Reading a nanobody's interface with a PadR-family regulator

The starting design is a nanobody (VHH) modelled against a PadR N-terminal domain-containing transcription regulator from Actinomycetes.

Target sequence: MTEKPRFPASWQRAVLPLLLLDQLAAGPAHGYAIAKALESRGFDPFKGATLYPALAKLESSGAVSTTWEEGQGGPGRKVYELTSSGRAELADHKRLFSDFAKLAGS

Starting nanobody: QLQLVESGGGLVQAGGSLRLSCTASGSVYFMGWFRQGPGKEREFVAYIDLIVGSTVYADSVKGRFTISRDNAKNTLYLQMNSLKSEDTAVYYCAAIGVDSVEFSVWGKGTRVTVSS

Structure prediction before any mutation:
């Protein structure tokens, strides 16, 4: 049962910042965990070339913050977490996306 | 397909300095230095987020080691100053490339030996 969503890749790339904020609302996560979680929700697998620039933009805007978490016997990882600004952006952009979808689909 | 080539390891006296280099064969988003001392697990040394430019250092090397890069040469450097015997290790470069979401590419390592 591996039917993939049929949404255009360009739509998924455009909405990716919203998807990242939404995913991080569930808690701090590193990039691999975020990518796997989005894939399990039915989105196309995002490559590092798409995922990490989007996360970096959110970090630069102050919507997410980062820490380094050392690995146990393996490499560590950068962990992303929503800021209060990021939580506000998420709430606002979820509402805007809903309005956009009604407008585009009418 | 992405390859990392380290250089710069060697024998150095305590208190001395050494600079390691790591050249990537393709585009990378994160690069880092890790090390494995005798009888120890591999441990984090330093990393750089190549998009944002932020750096992180392990507490044991803060103030002594500096990570930097040359984007034109796709090369990461680790300047190691005030070296101690406990810095003796094989140092590995690692990266997250364009096709991966985690560290998946590692160099073969370069040995650093700090003698007293």

Numbering runs sequentially along each chain and follows no antibody scheme. Every structure here is predicted, and every binding outcome is inferred from those structures without measurement.

Binder Y29, F30, I51, I96 and V101 gather around the target's helical Y52, while the backbone of binder V98 hydrogen-bonds to that of target G48 and A49. On the target's strands, W68 meets binder F44, Y47 and V56. Binder D49 forms a salt bridge with target K78, despite lying near the like-charged target E59. Binder F34 and F103 rest against P75 in a target loop.

Each mutant is made from the best design so far and compared with it. Edits always refer to binder residues.

Problem: What do V52→L, V101→A and E102→F do together?

Solution: Predicted binding is weaker. Originally, binder V52 touches target A56, binder E102 touches target Y32, and binder V101 nestles among target Y32, A35, L51 and Y52. The mutant cannot be placed reliably. Alanine may leave that nonpolar site underfilled, but no single edit can be blamed.

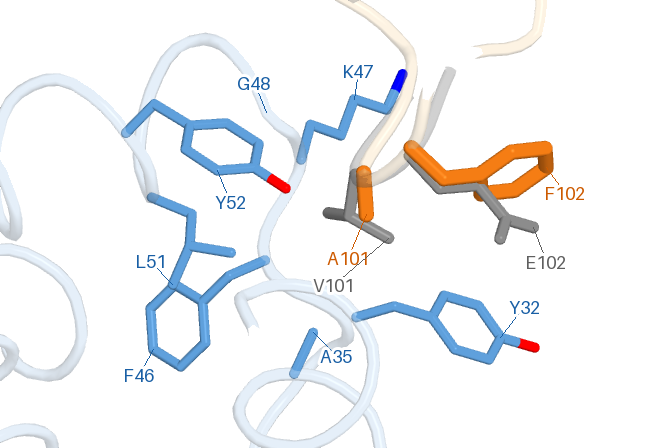
V101→A and E102→F near target Y32, A35, L51 and Y52, with old side chains gray, new ones orange and target residues blue. In every panel, a dashed line is a polar contact in that particular model; a bond that most other predictions lack is treated as absent in the text.

Problem: How does F103→H fare?

Solution: Predicted binding is about the same, and the edit is not kept. Phenylalanine lies against target P75, whereas histidine finds no lasting partner. Binder V101 also loses its backbone hydrogen bond to target Y52. New contacts may compensate, with binder S104, F44 and D49 packing against target P75, E70 and K78, respectively.

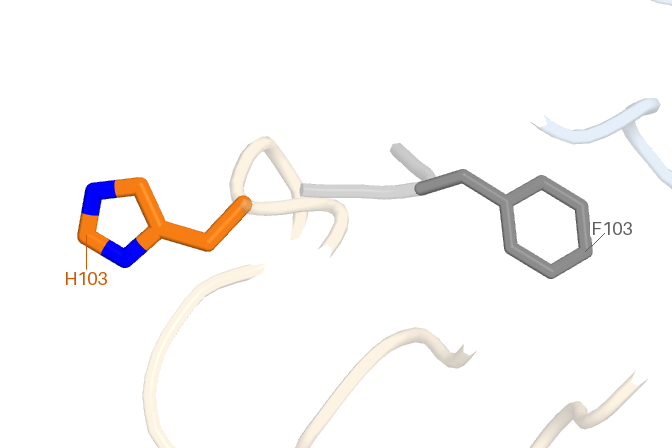
F103→H, with the earlier binder laid onto the new pose.

Problem: What follows from I51→P?

Solution: It weakens predicted binding. Isoleucine covers Y52, P53 and A56 on the target helix, and with proline the binder's placement becomes uncertain. Proline reaches less far and restricts the backbone, either of which could spoil this fit.

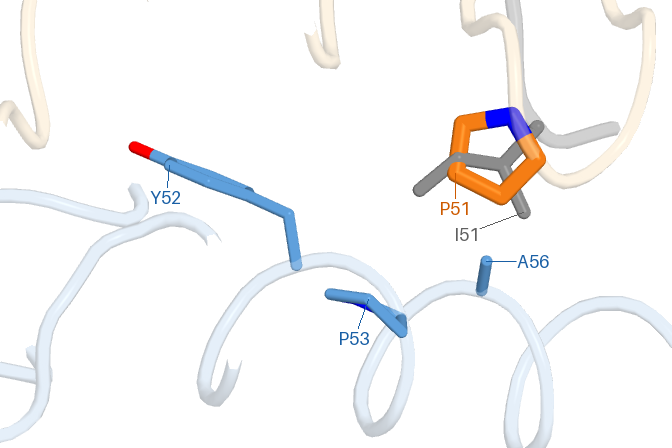
I51→P beside target Y52, P53 and A56.

Problem: What about I51→V, D99→E and F103→W?

Solution: Predicted binding hardly changes, so the starting design stays. The shorter V51 keeps target A56 but loses target Y52 and P53. Binder E99 forms a salt bridge with target K47, which aspartate only brushes. Binder W103 retains target P75 and adds a hydrogen bond to the backbone of target G76. Gains and losses may cancel.

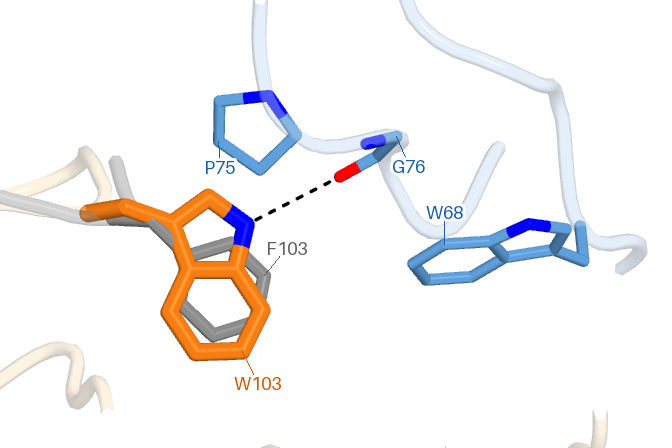
F103→W with target W68, P75 and G76.

Problem: How do Y29→L, S100→T and E102→R affect the design?

Solution: The mutant has weaker predicted binding. Beforehand, binder Y29 lies over target G48, A49 and Y52, binder S100 grazes the same patch, and binder E102 meets target Y32. No dependable pose emerges afterward, so contacts cannot separate the charge reversal from the two changes in shape.

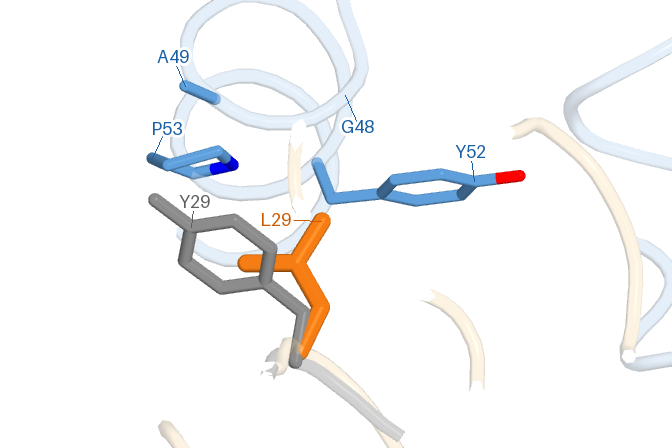
Y29→L laid onto the earlier pose, near target G48, A49, Y52 and P53.

Problem: Where do D49→Y, V56→N and E102→Y lead?

Solution: They lead to weaker predicted binding. The edits remove the acid paired with target K78, put a polar group in place of the valine on target W68, and enlarge the side chain by target Y32. Any of these could matter, and the new arrangement is too uncertain to interpret.

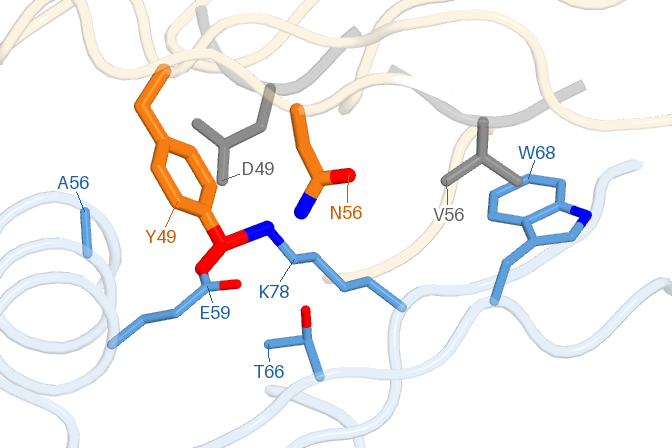
D49→Y and V56→N among target E59, W68 and K78.

Problem: What is the effect of V98→A?

Solution: Predicted binding is stronger, and A98 is carried forward. Alanine gives up valine's packing against target A49 but keeps the backbone hydrogen bonds to target G48 and A49. A smaller side chain plausibly lets the two backbones meet more comfortably.

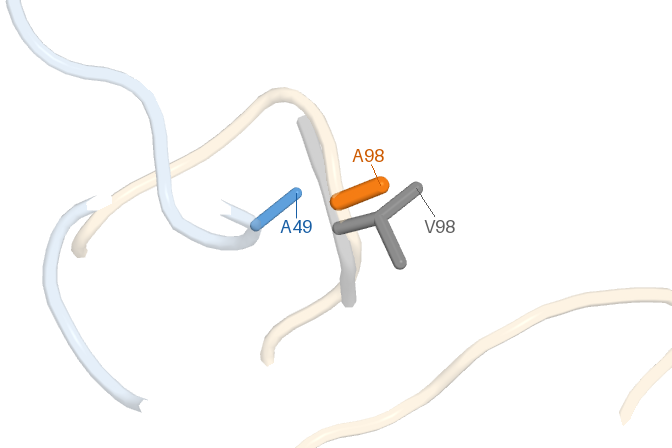
V98→A next to target A49.

Problem: What happens with D49→N?

Solution: Predicted binding becomes far weaker. Asparagine is close to aspartate in size but lacks the charge for a salt bridge with target K78, and the binder no longer docks convincingly. That attraction appears to outweigh any repulsion from target E59.

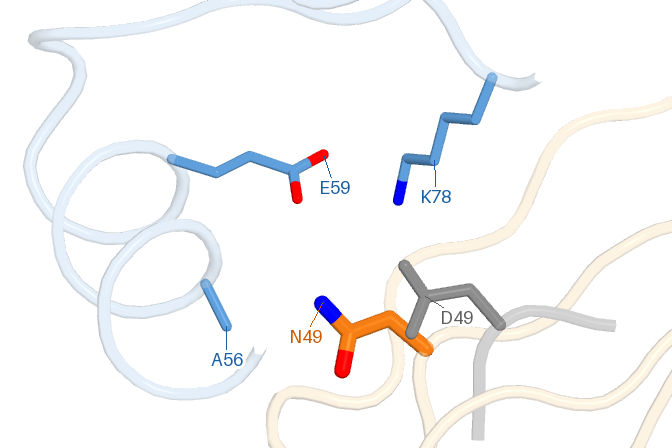
D49→N with target A56, E59 and K78.

Problem: How does G97→S compare?

Solution: Serine gives weaker predicted binding. Glycine skims target G48 and A49, and serine skims only G48, a difference that explains little. The binder loop may need glycine's flexibility or small size here.

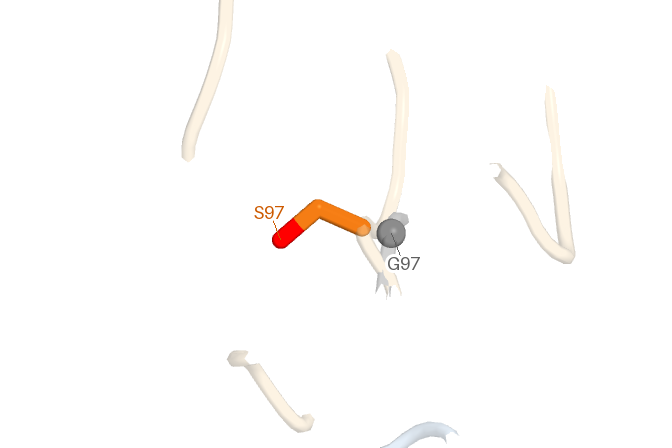
G97→S in the binder.

Problem: What comes of I51→T, D99→E and F103→K?

Solution: Together they weaken predicted binding. Binder T51 holds target A56 but loses target Y52 and P53, and binder K103 lacks even phenylalanine's now faint contact with target P75 and G76. Binder S100 also loses a backbone hydrogen bond to target G48. A salt bridge from binder E99 to target K47 and some added packing elsewhere apparently do not make up the difference.

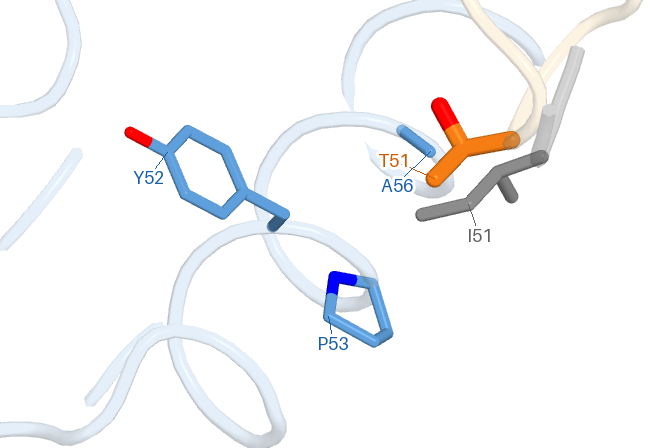
I51→T beside target Y52, P53 and A56.

Problem: What does F30→Q do?

Solution: It strengthens predicted binding, so Q30 joins A98 in the best design so far. Phenylalanine presses against target Y52 and K78. Glutamine keeps the Y52 contact and hydrogen-bonds to target Y80, while binder W106 settles against target P75. An amide may suit this partly polar patch better than a nonpolar ring.

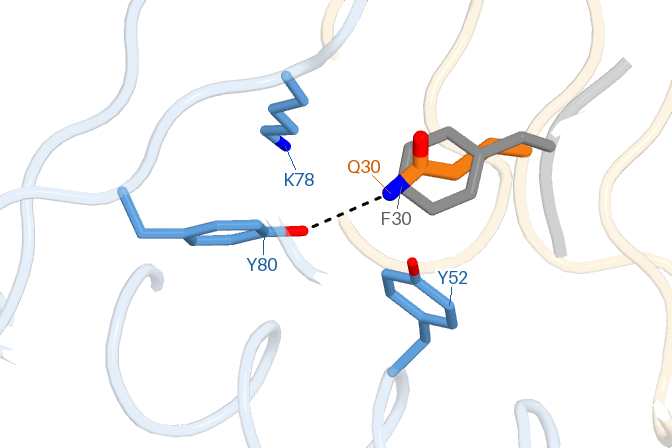
F30→Q among target Y52, K78 and Y80.

Problem: How do D49→L, V56→H and E102→Y fare?

Solution: Predicted binding is much weaker. The original residues engage target K78, W68 and Y32, respectively, and the mutant has no trustworthy pose. Losing the charge of binder D49 could be enough, judging from D49→N, though the other edits may contribute.

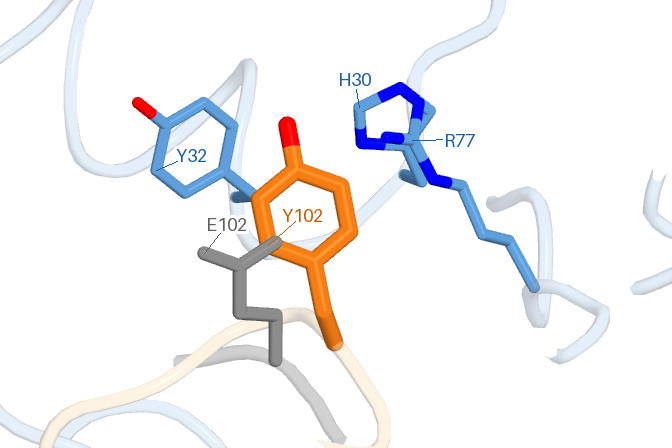
E102→Y laid onto the earlier pose, near target H30, Y32 and R77.

Problem: What results from Y29→I?

Solution: The result is far weaker predicted binding. In the best design so far, tyrosine spans target G48, A49 and P53, whereas isoleucine meets only target Y52. Binder Q30, V52 and V101 also lose their packing against target Y52, E59 and K47, respectively, although binder D99 gains a salt bridge to target K47. Isoleucine branches close to the backbone, which may disturb how its neighbours sit.

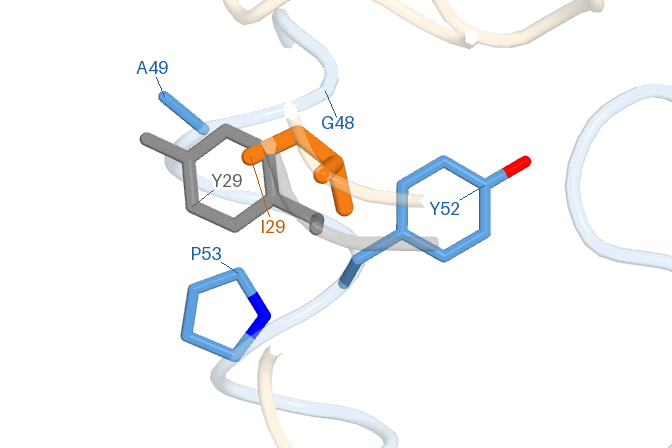
Y29→I with target G48, A49, Y52 and P53.

Problem: How does the design respond to Q30→M?

Solution: Predicted binding weakens sharply. Methionine still touches target Y52 but lacks glutamine's hydrogen bond to target Y80. Again binder V52 parts from target E59 and binder D99 pairs with target K47. Since glutamine outperforms both methionine and phenylalanine, polarity seems useful here.

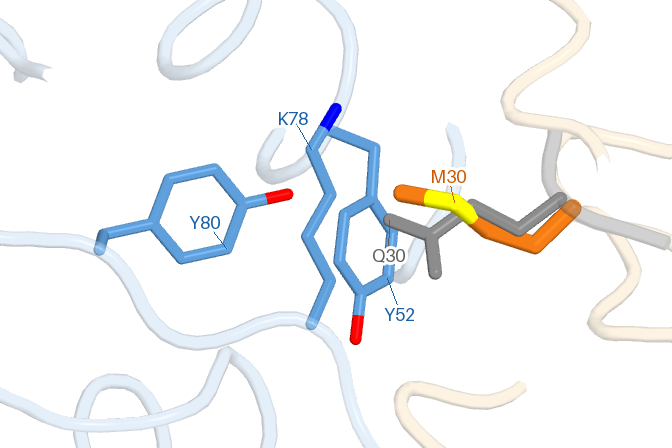
Q30→M among target Y52, K78 and Y80.

Problem: What about A98→N?

Solution: Predicted binding is weaker with asparagine. The backbone hydrogen bonds to target G48 and A49 persist, packing against A49 returns, and binder D99 gains its salt bridge to target K47. Both valine and asparagine touch target A49 and both trail alanine, suggesting that this contact amounts to crowding.

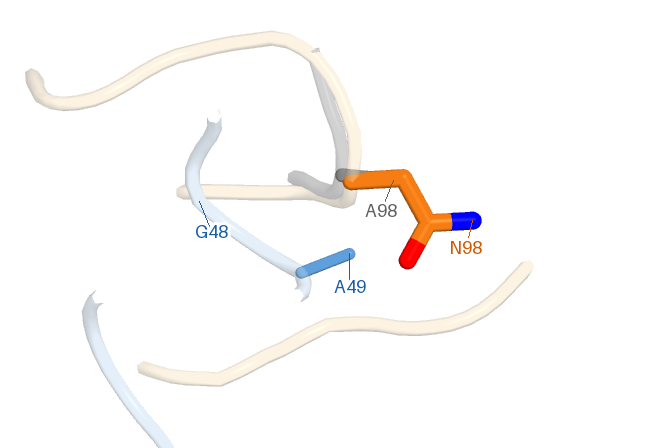
A98→N next to target G48 and A49.

Problem: What do Y29→L, E102→D and F103→W do together?

Solution: Predicted binding is stronger, and all three edits are kept. Binder L29 rests on target G48 and Y52, giving up target A49 and P53. Binder D102 keeps target Y32 and adds a salt bridge to target R77. Binder W103 leaves target W68 but holds target P75 and hydrogen-bonds to the backbone of target G76, which a phenylalanine ring cannot do.

Elsewhere, binder D99 pairs with target K47, binder V52 leaves target E59, and binder Q30 loses both its packing on target Y52 and its hydrogen bond to target Y80. The credit belongs to the combination, as L29 and W103 each also occur in an earlier mutant that brings no gain.

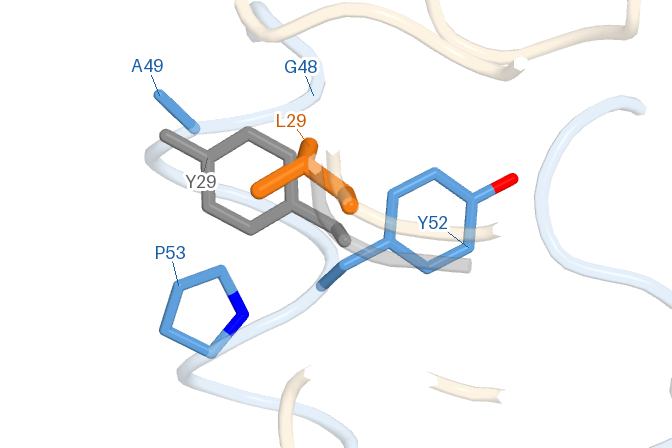
Y29→L with target G48, A49, Y52 and P53.

Problem: What is the effect of Y47→L?

Solution: It makes predicted binding far weaker. Tyrosine lies against target W68 and K78, while leucine reaches only W68, and binder F44 loses contact with target E70. A broad aromatic ring probably covers this strand surface better.

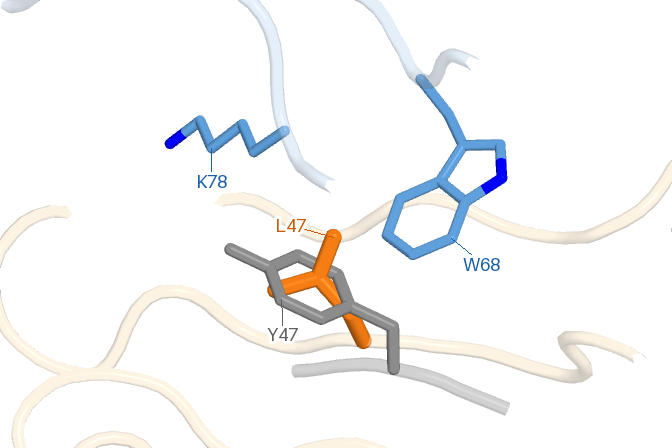
Y47→L beside target W68 and K78.

Problem: How do Q30→M, I51→L and D102→E compare?

Solution: Predicted binding is much weaker. Binder M30 packs against target Y52, which glutamine now only grazes, and binder V101 gains packing there too. Binder L51 keeps isoleucine's partners. Binder E102 retains the salt bridge to target R77 but shifts its packing from target Y32 onto that arginine. These contacts do not explain so large a loss, though Q30→M is a suspect given its effect alone.

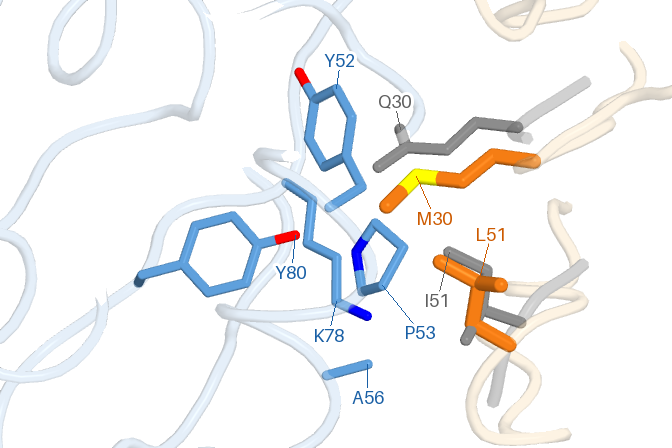
I51→L and Q30→M near target Y52, P53, A56, K78 and Y80.

The best design overall carries Y29→L, F30→Q, V98→A, E102→D and F103→W. Its predicted binding is far stronger than the starting design's, and its interface is modelled with confidence.

Final nanobody: QLQLVESGGGLVQAGGSLRLSCTASGSVLQMGWFRQGPGKEREFVAYIDLIVGSTVYADSVKGRFTISRDNAKNTLYLQMNSLKSEDTAVYYCAAIGADSVDWSVWGKGTRVTVSS

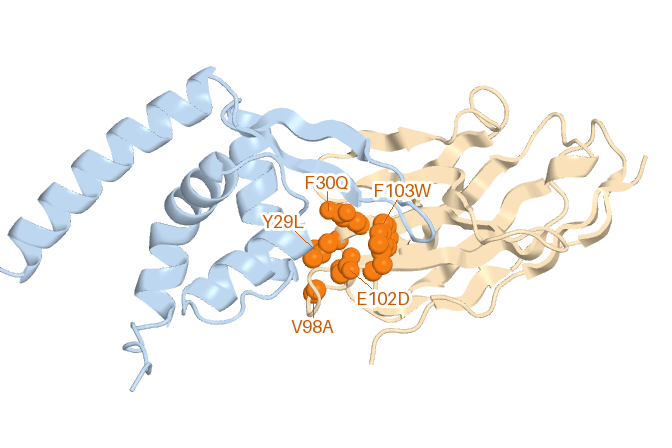
The whole final complex, with the target pale blue, the binder pale orange and side chains that differ from the start as orange spheres.

Around target Y52 and the neighbouring helical surface, the predictions favor nonpolar binder side chains: I51, I96, V101 and, in the combination tested, L29. Beside them they prefer a polar glutamine at binder position 30. Where the binder's backbone approaches target G48 and A49, they favor the small G97 and A98.

On the target's strands, they favor binder D49 paired with target K78 and an aromatic binder Y47 across target W68 and K78. Binder D102 at target R77 and binder W103 at target P75 and G76 are supported as a set with L29.

The predictions argue against removing the charge at binder position 49, enlarging 97 or 98, or placing isoleucine at 29, methionine at 30, leucine at 47 or proline at 51. An added contact alone is a poor guide, since the salt bridge to target K47 accompanies both stronger and weaker predicted binding.